A helix-borne tryptophan, accompanied by tyrosines and a stretch of loop with accessible backbone, marked the site on a Lactobacillaceae DNA-packaging protein against which an antibody Fv was designed. Every structure and binding outcome described here was computed, and none was measured.

Target sequence: MAVTPEDIKNSLRIDVTADDVMIQQYIDNAKAYVQEAVDSDTDLTQYTQYDFAVSLLTQFWYQNRVIDMQQTPYQVVSMIQQLRGLIS

Starting Fv: VH: QVQLQQSGPRLVRPSQTLSLTCAISGDSIISAKYDWNWIRQSPSRGLEWLGYTLIIGGVYNDYAVSVKSRITVNPDTSRNQFTLQLNSVTPEDTALYYCARTGKKGEIDYWGQGTLVTVSS VL: QSALTQPASVSGSPGQSITISCTGTSSDIGGYNFVSWYQQHPDKAPKVLLYYVSNRPSGVSSRFSGSKSGNTASLTISGLQAEDQADYHCSSVNINIQVVFGGGTKLTVL

Backbone model:
């Protein structure tokens, strides 16, 4: 299932809608970013690791949106590495 | 074509900090595709991975356990380069130091020219 | 001690095939397939021969082939030539996304 603003808000325990548009923009950017980090042409939406990487990267950017160049969580890097191993 | 050009001192005194720089041309350090490594080589230990930096959503660094307490690897996105800082060196840190790029499938495909660093009084 | 174990030396005659092994733990080599092999001539930086167990970069001879079974990867050089005399290193990206190397193998062509 595609990652939604509701998925992100549930993970971060947000119960308002004020940031929904911004969260969707982070989701869209995270999708593009994970795609480029793994492979530019392969459909990654069949892999649960893709949805997890997109969700975690979105949460990372949202939580750190006012702080420059924060440390990327290990699980983002781990999901991308697993995706690289799953595609040929 | 991608090239990795190393610079830094070749002689360091014990207890000082070893500092090396790797300048990247033909590629960008901000690419999410690649890890940027420091690797050293000595007759007694062979090739030894020290650590890497990569920009993947933010900055991610990891280091070998053997040096983790003394090492820092930093990207410099404005200069398209990355650095090694190894603190409190001893003669056992004498080695040929390489910077290197790792690709998406684990291939270390571009290596710097190497810097032979001697740690002695 | 190196995380991956390679024989210290191997030798062969021109035209023969030789195989170099690289063995580690399930966490260092068995868990993923990010295994690479490097050729290093004296006073030169290592050059990648194989990656992801068996993938050959452009420009690398088809005489170099690789395989992996369980915790052991293998590099095979067929049709051995004098210029194959070099040091050979294996590497793996382990389950903690760290790079580990073998101790290296000196190949002598006799």
């Amino acid at each position: 299932m595609a990652v939604t603003p509701e998925d992100i808000k549930n993970s971060l325990r947000i119960d308002v809608t004020a940031d929904d548009v911004m969260i969707q923009q982070y989701i869209d950017n995270a999708k593009a970013y994970v795609q480029e980090a793994v492979d530019s042409d392969t459909d990654l939406t069949q892999y649960t690791q893709y949805d997890f990487a997109v969700s975690l990267l979105t949460q990372f950017w949202y939580q750190n949106r006012v702080i420059d160049m924060q440390q990327t969580p290990y699980q983002v890097v781990s999901m991308i590495q697993q995706l690289r191993g799953l595609i040929s | 074509q991608v090239q990795l050009q190393q610079s830094g001192p070749r002689l360091v005194r014990p207890s000082q900090t070893l500092s090396l720089t790797c300048a990247i041309s033909g590629d960008s350090i901000i690419s999410a595709k690649y890890d940027w490594n420091w690797i050293r080589q000595s007759p007694s230990r062979g090739l030894e991975w020290l650590g890497y930096t990569l920009i993947i959503g933010g900055v991610y660094n990891d280091y070998a356990v053997s040096v983790k307490s003394r090492i820092t690897v930093n990207p410099d996105t404005s200069r398209n380069q990355f650095t090694l800082q190894l603190n409190s060196v001893t003669p056992e840190d004498t080695a040929l130091y390489y910077c290197a790029r790792t690709g998406k499938k684990g291939e270390i495909d571009y290596w710097g020219q190497g810097t032979l660093v001697t740690v002695s009084s | 001690q190196s995380a991956l174990t390679q024989p210290a030396s191997v030798s062969g005659s021109p035209g023969q095939s030789i195989t170099i092994s690289c063995t580690g733990t399930s966490s260092d080599i068995g868990g993923y397939n990010f295994v690479s092999w490097y050729q290093q001539h004296p006073d030169k930086a290592p050059k990648v021969l194989l990656y992801y167990v068996s993938n050959r970069p452009s420009g690398v001879s088809s005489r170099f082939s690789g395989s992996k079974s369980g915790n052991t990867a293998s590099l095979t050089i067929s049709g051995l030539q004098a210029e194959d005399q070099a040091d050979y290193h294996c590497s793996s990206v382990n389950i903690n996304i760290q790079v580990v190397f073998g101790g290296g193998t000196k190949l002598t062509v006799l």

Residues are numbered sequentially along each chain, not by an antibody scheme. Those marked heavy or light belong to the Fv, and the rest to the target. Each trial altered the best design so far, called the parent.

In the starting model, CDR-H2 lay against the target loop around Thr72 and reached the tryptophan, Trp61. Heavy Lys104 and heavy Lys105 of CDR-H3 hydrogen-bonded to target backbone, while the light chain covered the helix from Tyr74 to Gly85.

The first trial, heavy A32F in CDR-H1, was computed to leave binding essentially unaltered. The alanine had rested against Tyr33 and Ala37, with a backbone hydrogen bond to Arg84. Phenylalanine extended the packing to Glu36 but lost that bond, perhaps an even exchange, and the parent was retained.

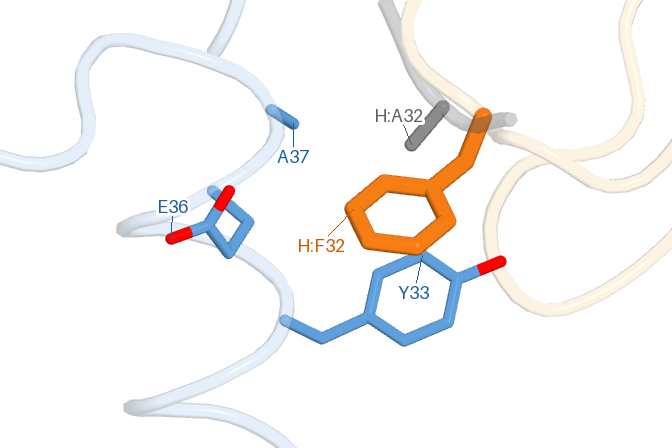
Heavy A32F beside Tyr33, Glu36 and Ala37, with the old side chain in gray, the new one in orange and target residues in blue. Only one of the repeated predictions is pictured each time, with dashes for its possible hydrogen bonds; some don't hold up in repeat predictions, and the text doesn't count them.

With light N96L and I97Y applied in CDR-L3, predicted binding was reduced. Light Asn96 had only grazed Tyr74, and leucine found no lasting contact. Light Ile97 had nestled among Tyr74, Val77, Ser78 and Gln81; tyrosine gave up Val77, and light Phe34 lost Gln81. The ring may have fitted this helical surface less well, although the trial did not separate the substitutions. Neither was kept.

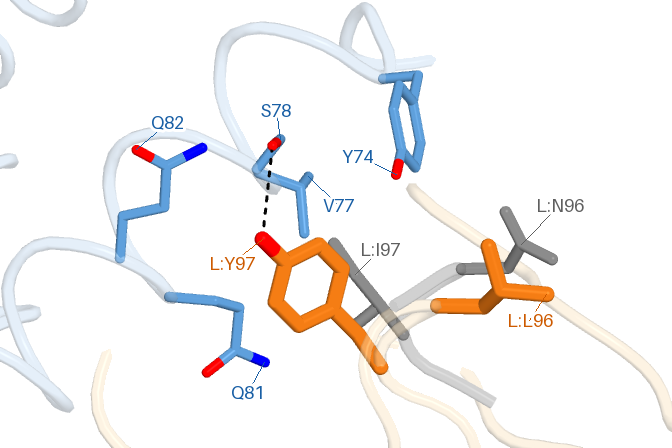
Light N96L and I97Y near target Tyr74, Val77, Ser78 and Gln81.

Grafting heavy I56A and G58L onto the parent greatly loosened its modelled grip. Both CDR-H2 residues had made backbone hydrogen bonds to Thr72, and the isoleucine had packed against Thr72 and Ile80. The variant could not be placed reliably. Lost hydrophobic bulk, crowding where the glycine had been, or both could have been responsible.

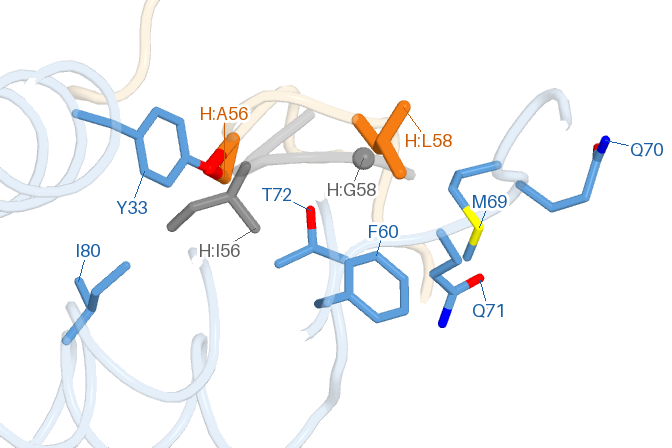
Heavy I56A and G58L near target Gln70, Thr72 and Ile80.

In the light I97L variant, predicted recognition of the target was intact. Leucine met the same residues as isoleucine, and light Tyr32 settled against Gln82. The patch apparently accepted either aliphatic shape, but without a clear gain the parent stayed.

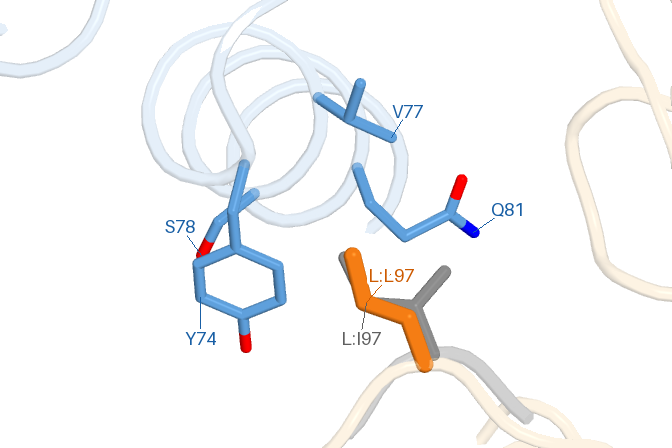
Light I97L among target Tyr74, Val77, Ser78 and Gln81.

Weaker binding was computed for heavy Y60M with light N96A. Heavy Tyr60 of CDR-H2 had leaned on Tyr74 and Val77, whereas light Asn96 was peripheral. No dependable arrangement emerged for the variant. Flexible methionine may have been a poor replacement for a flat ring, but an effect of the alanine could not be excluded.

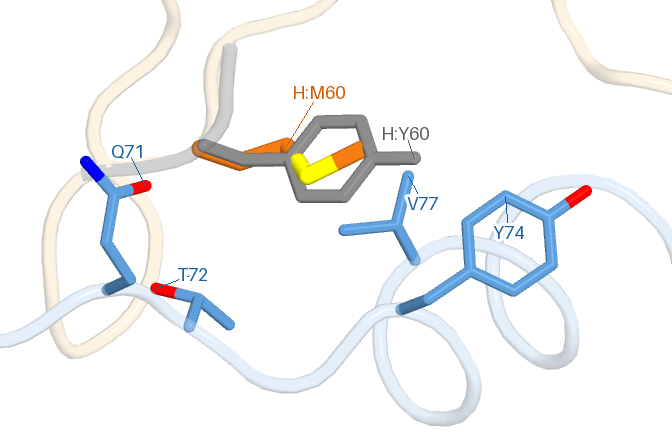
Heavy Y60M near target Thr72, Tyr74 and Val77.

With heavy G57K in place, expected binding fell sharply. The backbone of this CDR-H2 glycine had hydrogen-bonded to Tyr33 and Trp61, and the lysine variant had no well-defined position on the target. Glycine permits close approach and unusual backbone angles, either of which a long, charged side chain could have prevented.

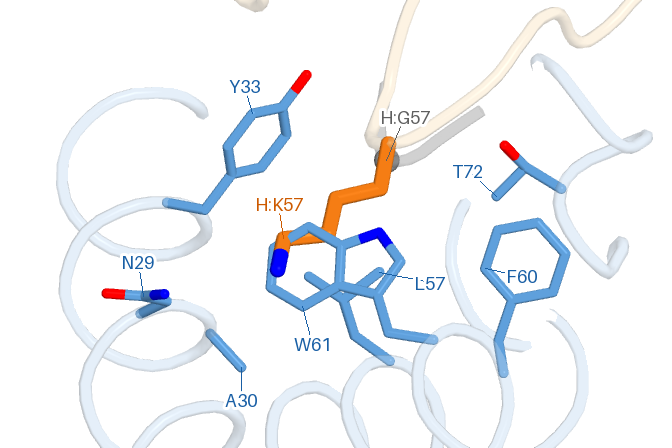
Heavy G57K laid onto the parent's pose, near target Tyr33, Phe60 and Trp61.

Introducing heavy I30T and light Y32F improved the parent's predicted grip. Heavy position 30, in CDR-H1, made no persistent target contact before or after. In CDR-L1, light Tyr32 had merely brushed Gln82, whereas phenylalanine packed against it. Heavy Asn61 gained a backbone hydrogen bond to Gln71, while heavy Val59 lost Met69 and Gln70, and light Ile97 lost Val77. Removing the hydroxyl may have let the ring sit closer, though the threonine could have helped indirectly. Both substitutions passed into the new parent.

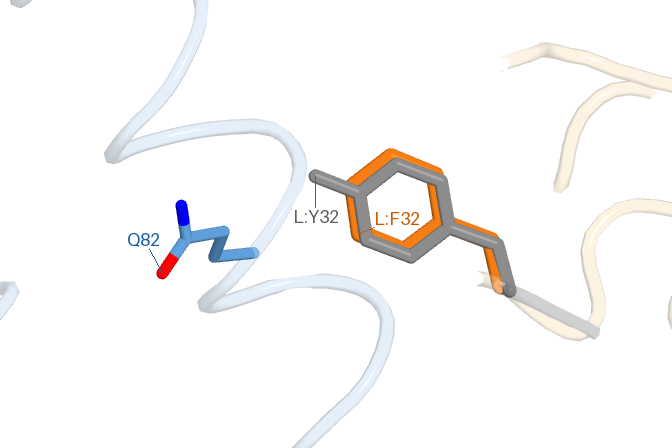
Light Y32F beside target Gln82.

In the variant carrying heavy G57D and G58A, modelled recognition was far poorer. The glycines had made backbone hydrogen bonds to Trp61 and Thr72, respectively, and no trustworthy complex was obtained without them. This again suggested that the loop had little room for side chains here.

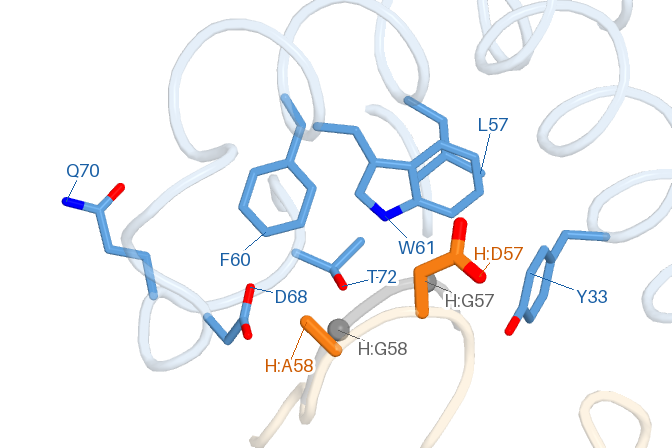
Heavy G57D and G58A laid onto the parent's pose, near target Trp61 and Thr72.

For light I97Y alone, the computation gave weaker binding. Tyrosine kept the contacts with Tyr74, Ser78 and Gln81 and added a hydrogen bond to Ser78. Elsewhere, heavy Val59 recovered Met69 and Gln70, but light Phe32 lost Gln82, heavy Tyr60 lost Thr72 and heavy Asn61 lost its bond to Gln71. The larger ring seemed to shift the whole interface, at a cost that the new hydrogen bond did not repay.

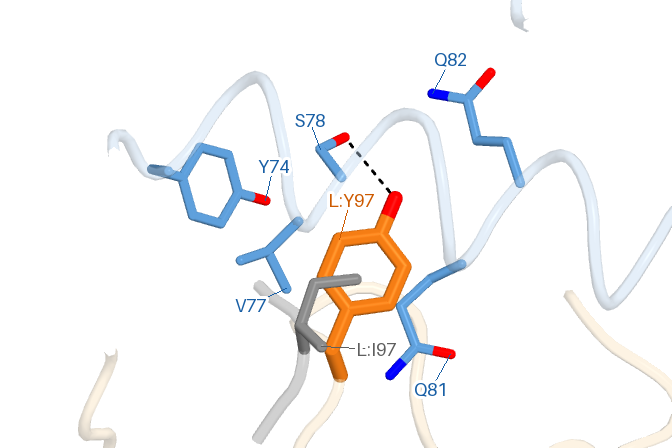
Light I97Y near target Tyr74, Ser78, Gln81 and Gln82.

With heavy V59Q and K104D applied, predicted binding was greatly reduced. Heavy Val59 of CDR-H2 had paired with the Thr72 backbone. Heavy Lys104 had lain along Ala37, Val38 and Arg84, donating hydrogen bonds to the backbone of Glu36 and Val38. The new contacts were too uncertain to read. Aspartate is short and cannot donate such bonds, a plausible cause, although the glutamine may have contributed.

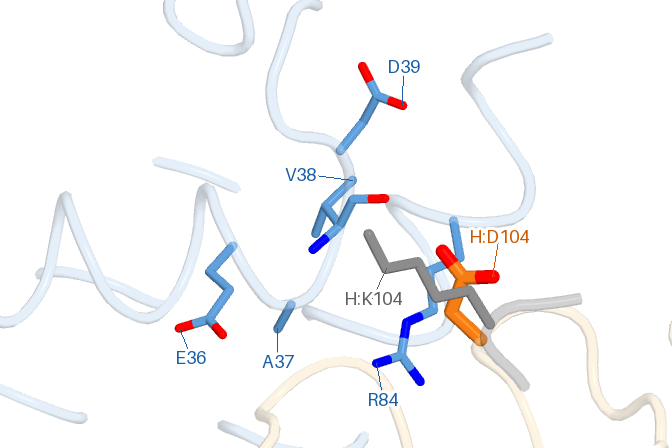
Heavy K104D laid onto the parent's pose, near target Glu36, Ala37, Val38 and Arg84.

Placing heavy D35T in the parent severely loosened its computed grip. This CDR-H1 aspartate had no stable contact with the target, and the variant gave no reliable pose, so contacts did not explain the result. The residue may have supported the binding loops from within.

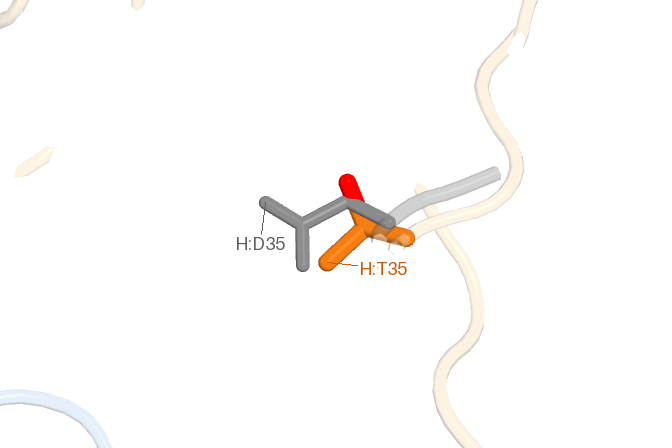
Heavy D35T laid onto the parent's pose, with no target residue close enough to be drawn.

In the heavy V59Y variant, recognition was predicted to be better. Where valine had paired only with the Thr72 backbone, tyrosine also paired with that of Gln70 and packed against Met69. Light Ile97 regained Val77, although heavy Asn61 lost its bond to Gln71. Valine had reached Met69 and Gln70 in some earlier models, so the broader ring probably steadied an arrangement that was already accessible. This variant became the parent.

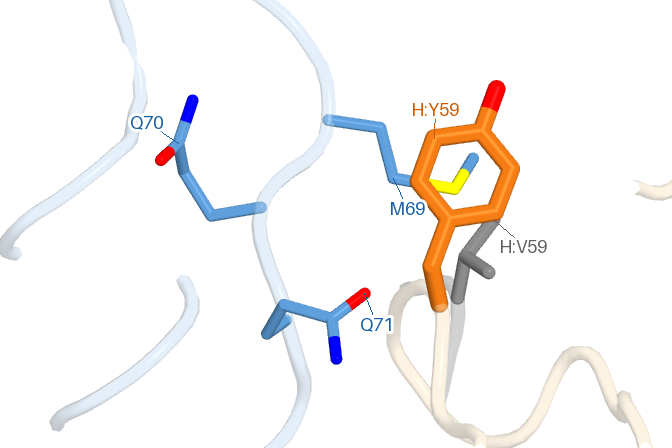
Heavy V59Y beside target Met69, Gln70 and Gln71.

Computed binding was weaker for heavy N61Y. Asparagine and tyrosine alike only skimmed Gln71 from this CDR-H2 position. Heavy Lys104 gained a backbone hydrogen bond to Gln81, and light Tyr52 of CDR-L2 gained packing against Gly85, so the contacts left the decline unexplained.

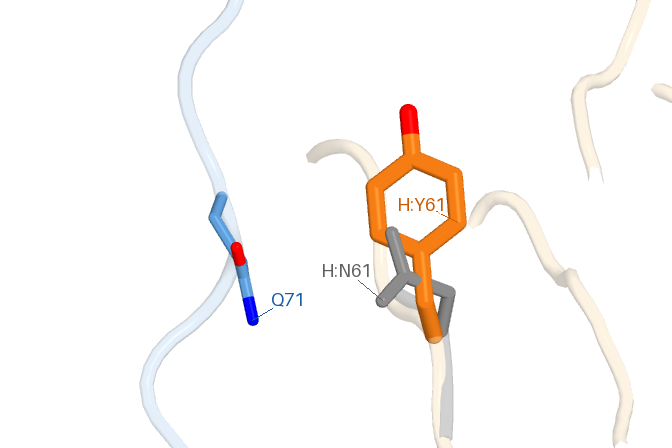
Heavy N61Y beside target Gln71.

With light F34V applied in CDR-L1, binding was expected to drop steeply. The phenylalanine had spread across Gln81, Arg84 and Gly85, and the valine variant could not be positioned with confidence. A glycine leaves a shallow opening on a helix, which a ring could cover but valine probably could not reach.

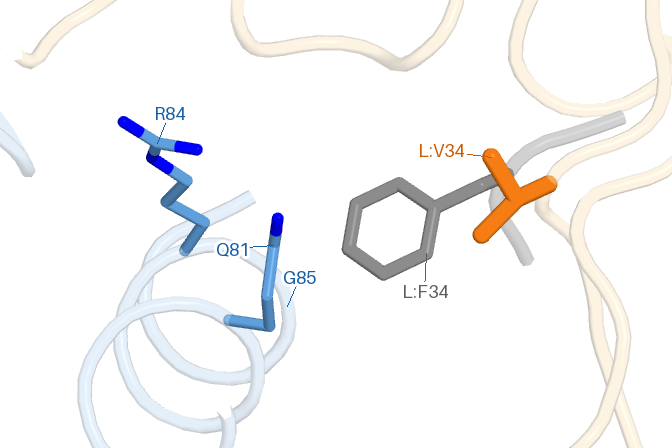
Light F34V near target Gln81, Arg84 and Gly85.

Grafting light I97L onto the current parent left its modelled grip about the same. Leucine again reproduced the packing against Tyr74, Val77, Ser78 and Gln81. Added contacts from heavy Lys104 to Gln81 and from light Tyr52 to Gly85 brought no clear advantage, and isoleucine remained.

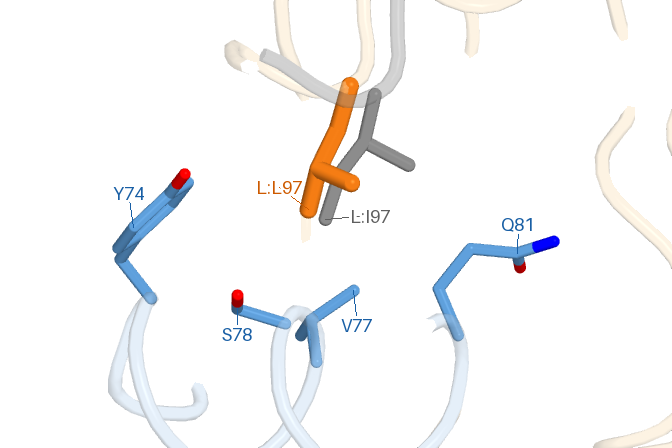
Light I97L beside target Tyr74, Val77, Ser78 and Gln81.

In the variant combining heavy Y59N and light F34L, predicted recognition was much poorer. The substitutions removed the rings resting on Met69 and on the helix around Gly85, and no convincing pose remained. The result fitted a preference for aromatic residues at both positions, without showing which loss mattered more.

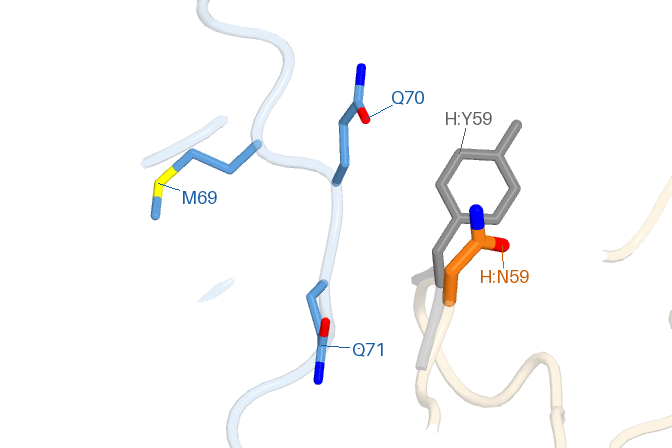
Heavy Y59N near target Met69, Gln70 and Gln71.

The best design overall therefore carried heavy I30T, heavy V59Y and light Y32F. It was predicted to bind far better than the starting Fv, with moderate confidence in the modelled interface.

Final Fv: VH: QVQLQQSGPRLVRPSQTLSLTCAISGDSITSAKYDWNWIRQSPSRGLEWLGYTLIIGGYYNDYAVSVKSRITVNPDTSRNQFTLQLNSVTPEDTALYYCARTGKKGEIDYWGQGTLVTVSS VL: QSALTQPASVSGSPGQSITISCTGTSSDIGGFNFVSWYQQHPDKAPKVLLYYVSNRPSGVSSRFSGSKSGNTASLTISGLQAEDQADYHCSSVNINIQVVFGGGTKLTVL

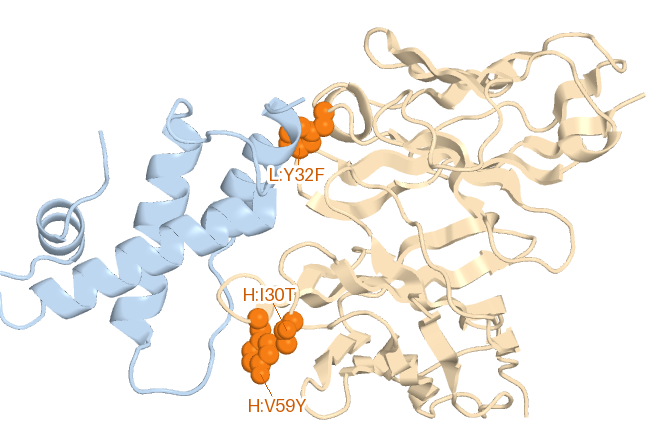
The final complex, with the target in pale blue, the Fv in pale orange and the side chains changed from the start as orange spheres.

Taken together, the predictions favored a CDR-H2 whose backbone lay close to Tyr33, Trp61 and Thr72. That meant glycines at heavy 57 and 58, flanked by hydrophobic heavy Ile56 and an aromatic ring at heavy 59 against Met69. Along the target helix, they favored a ring at light 34 over Gly85 and isoleucine or leucine at light 97 near Val77. On the less direct evidence of paired substitutions, they also favored heavy Tyr60 against Tyr74, light Phe32 against Gln82 together with heavy Thr30, and a long hydrogen-bond donor at heavy 104; the same caution applied to heavy 56 and 58. The changes to avoid, by these predictions, were side chains added to the glycine pair, smaller residues at light 34, tyrosine at light 97 or heavy 61, and threonine in place of heavy Asp35, even though that aspartate lay away from the target.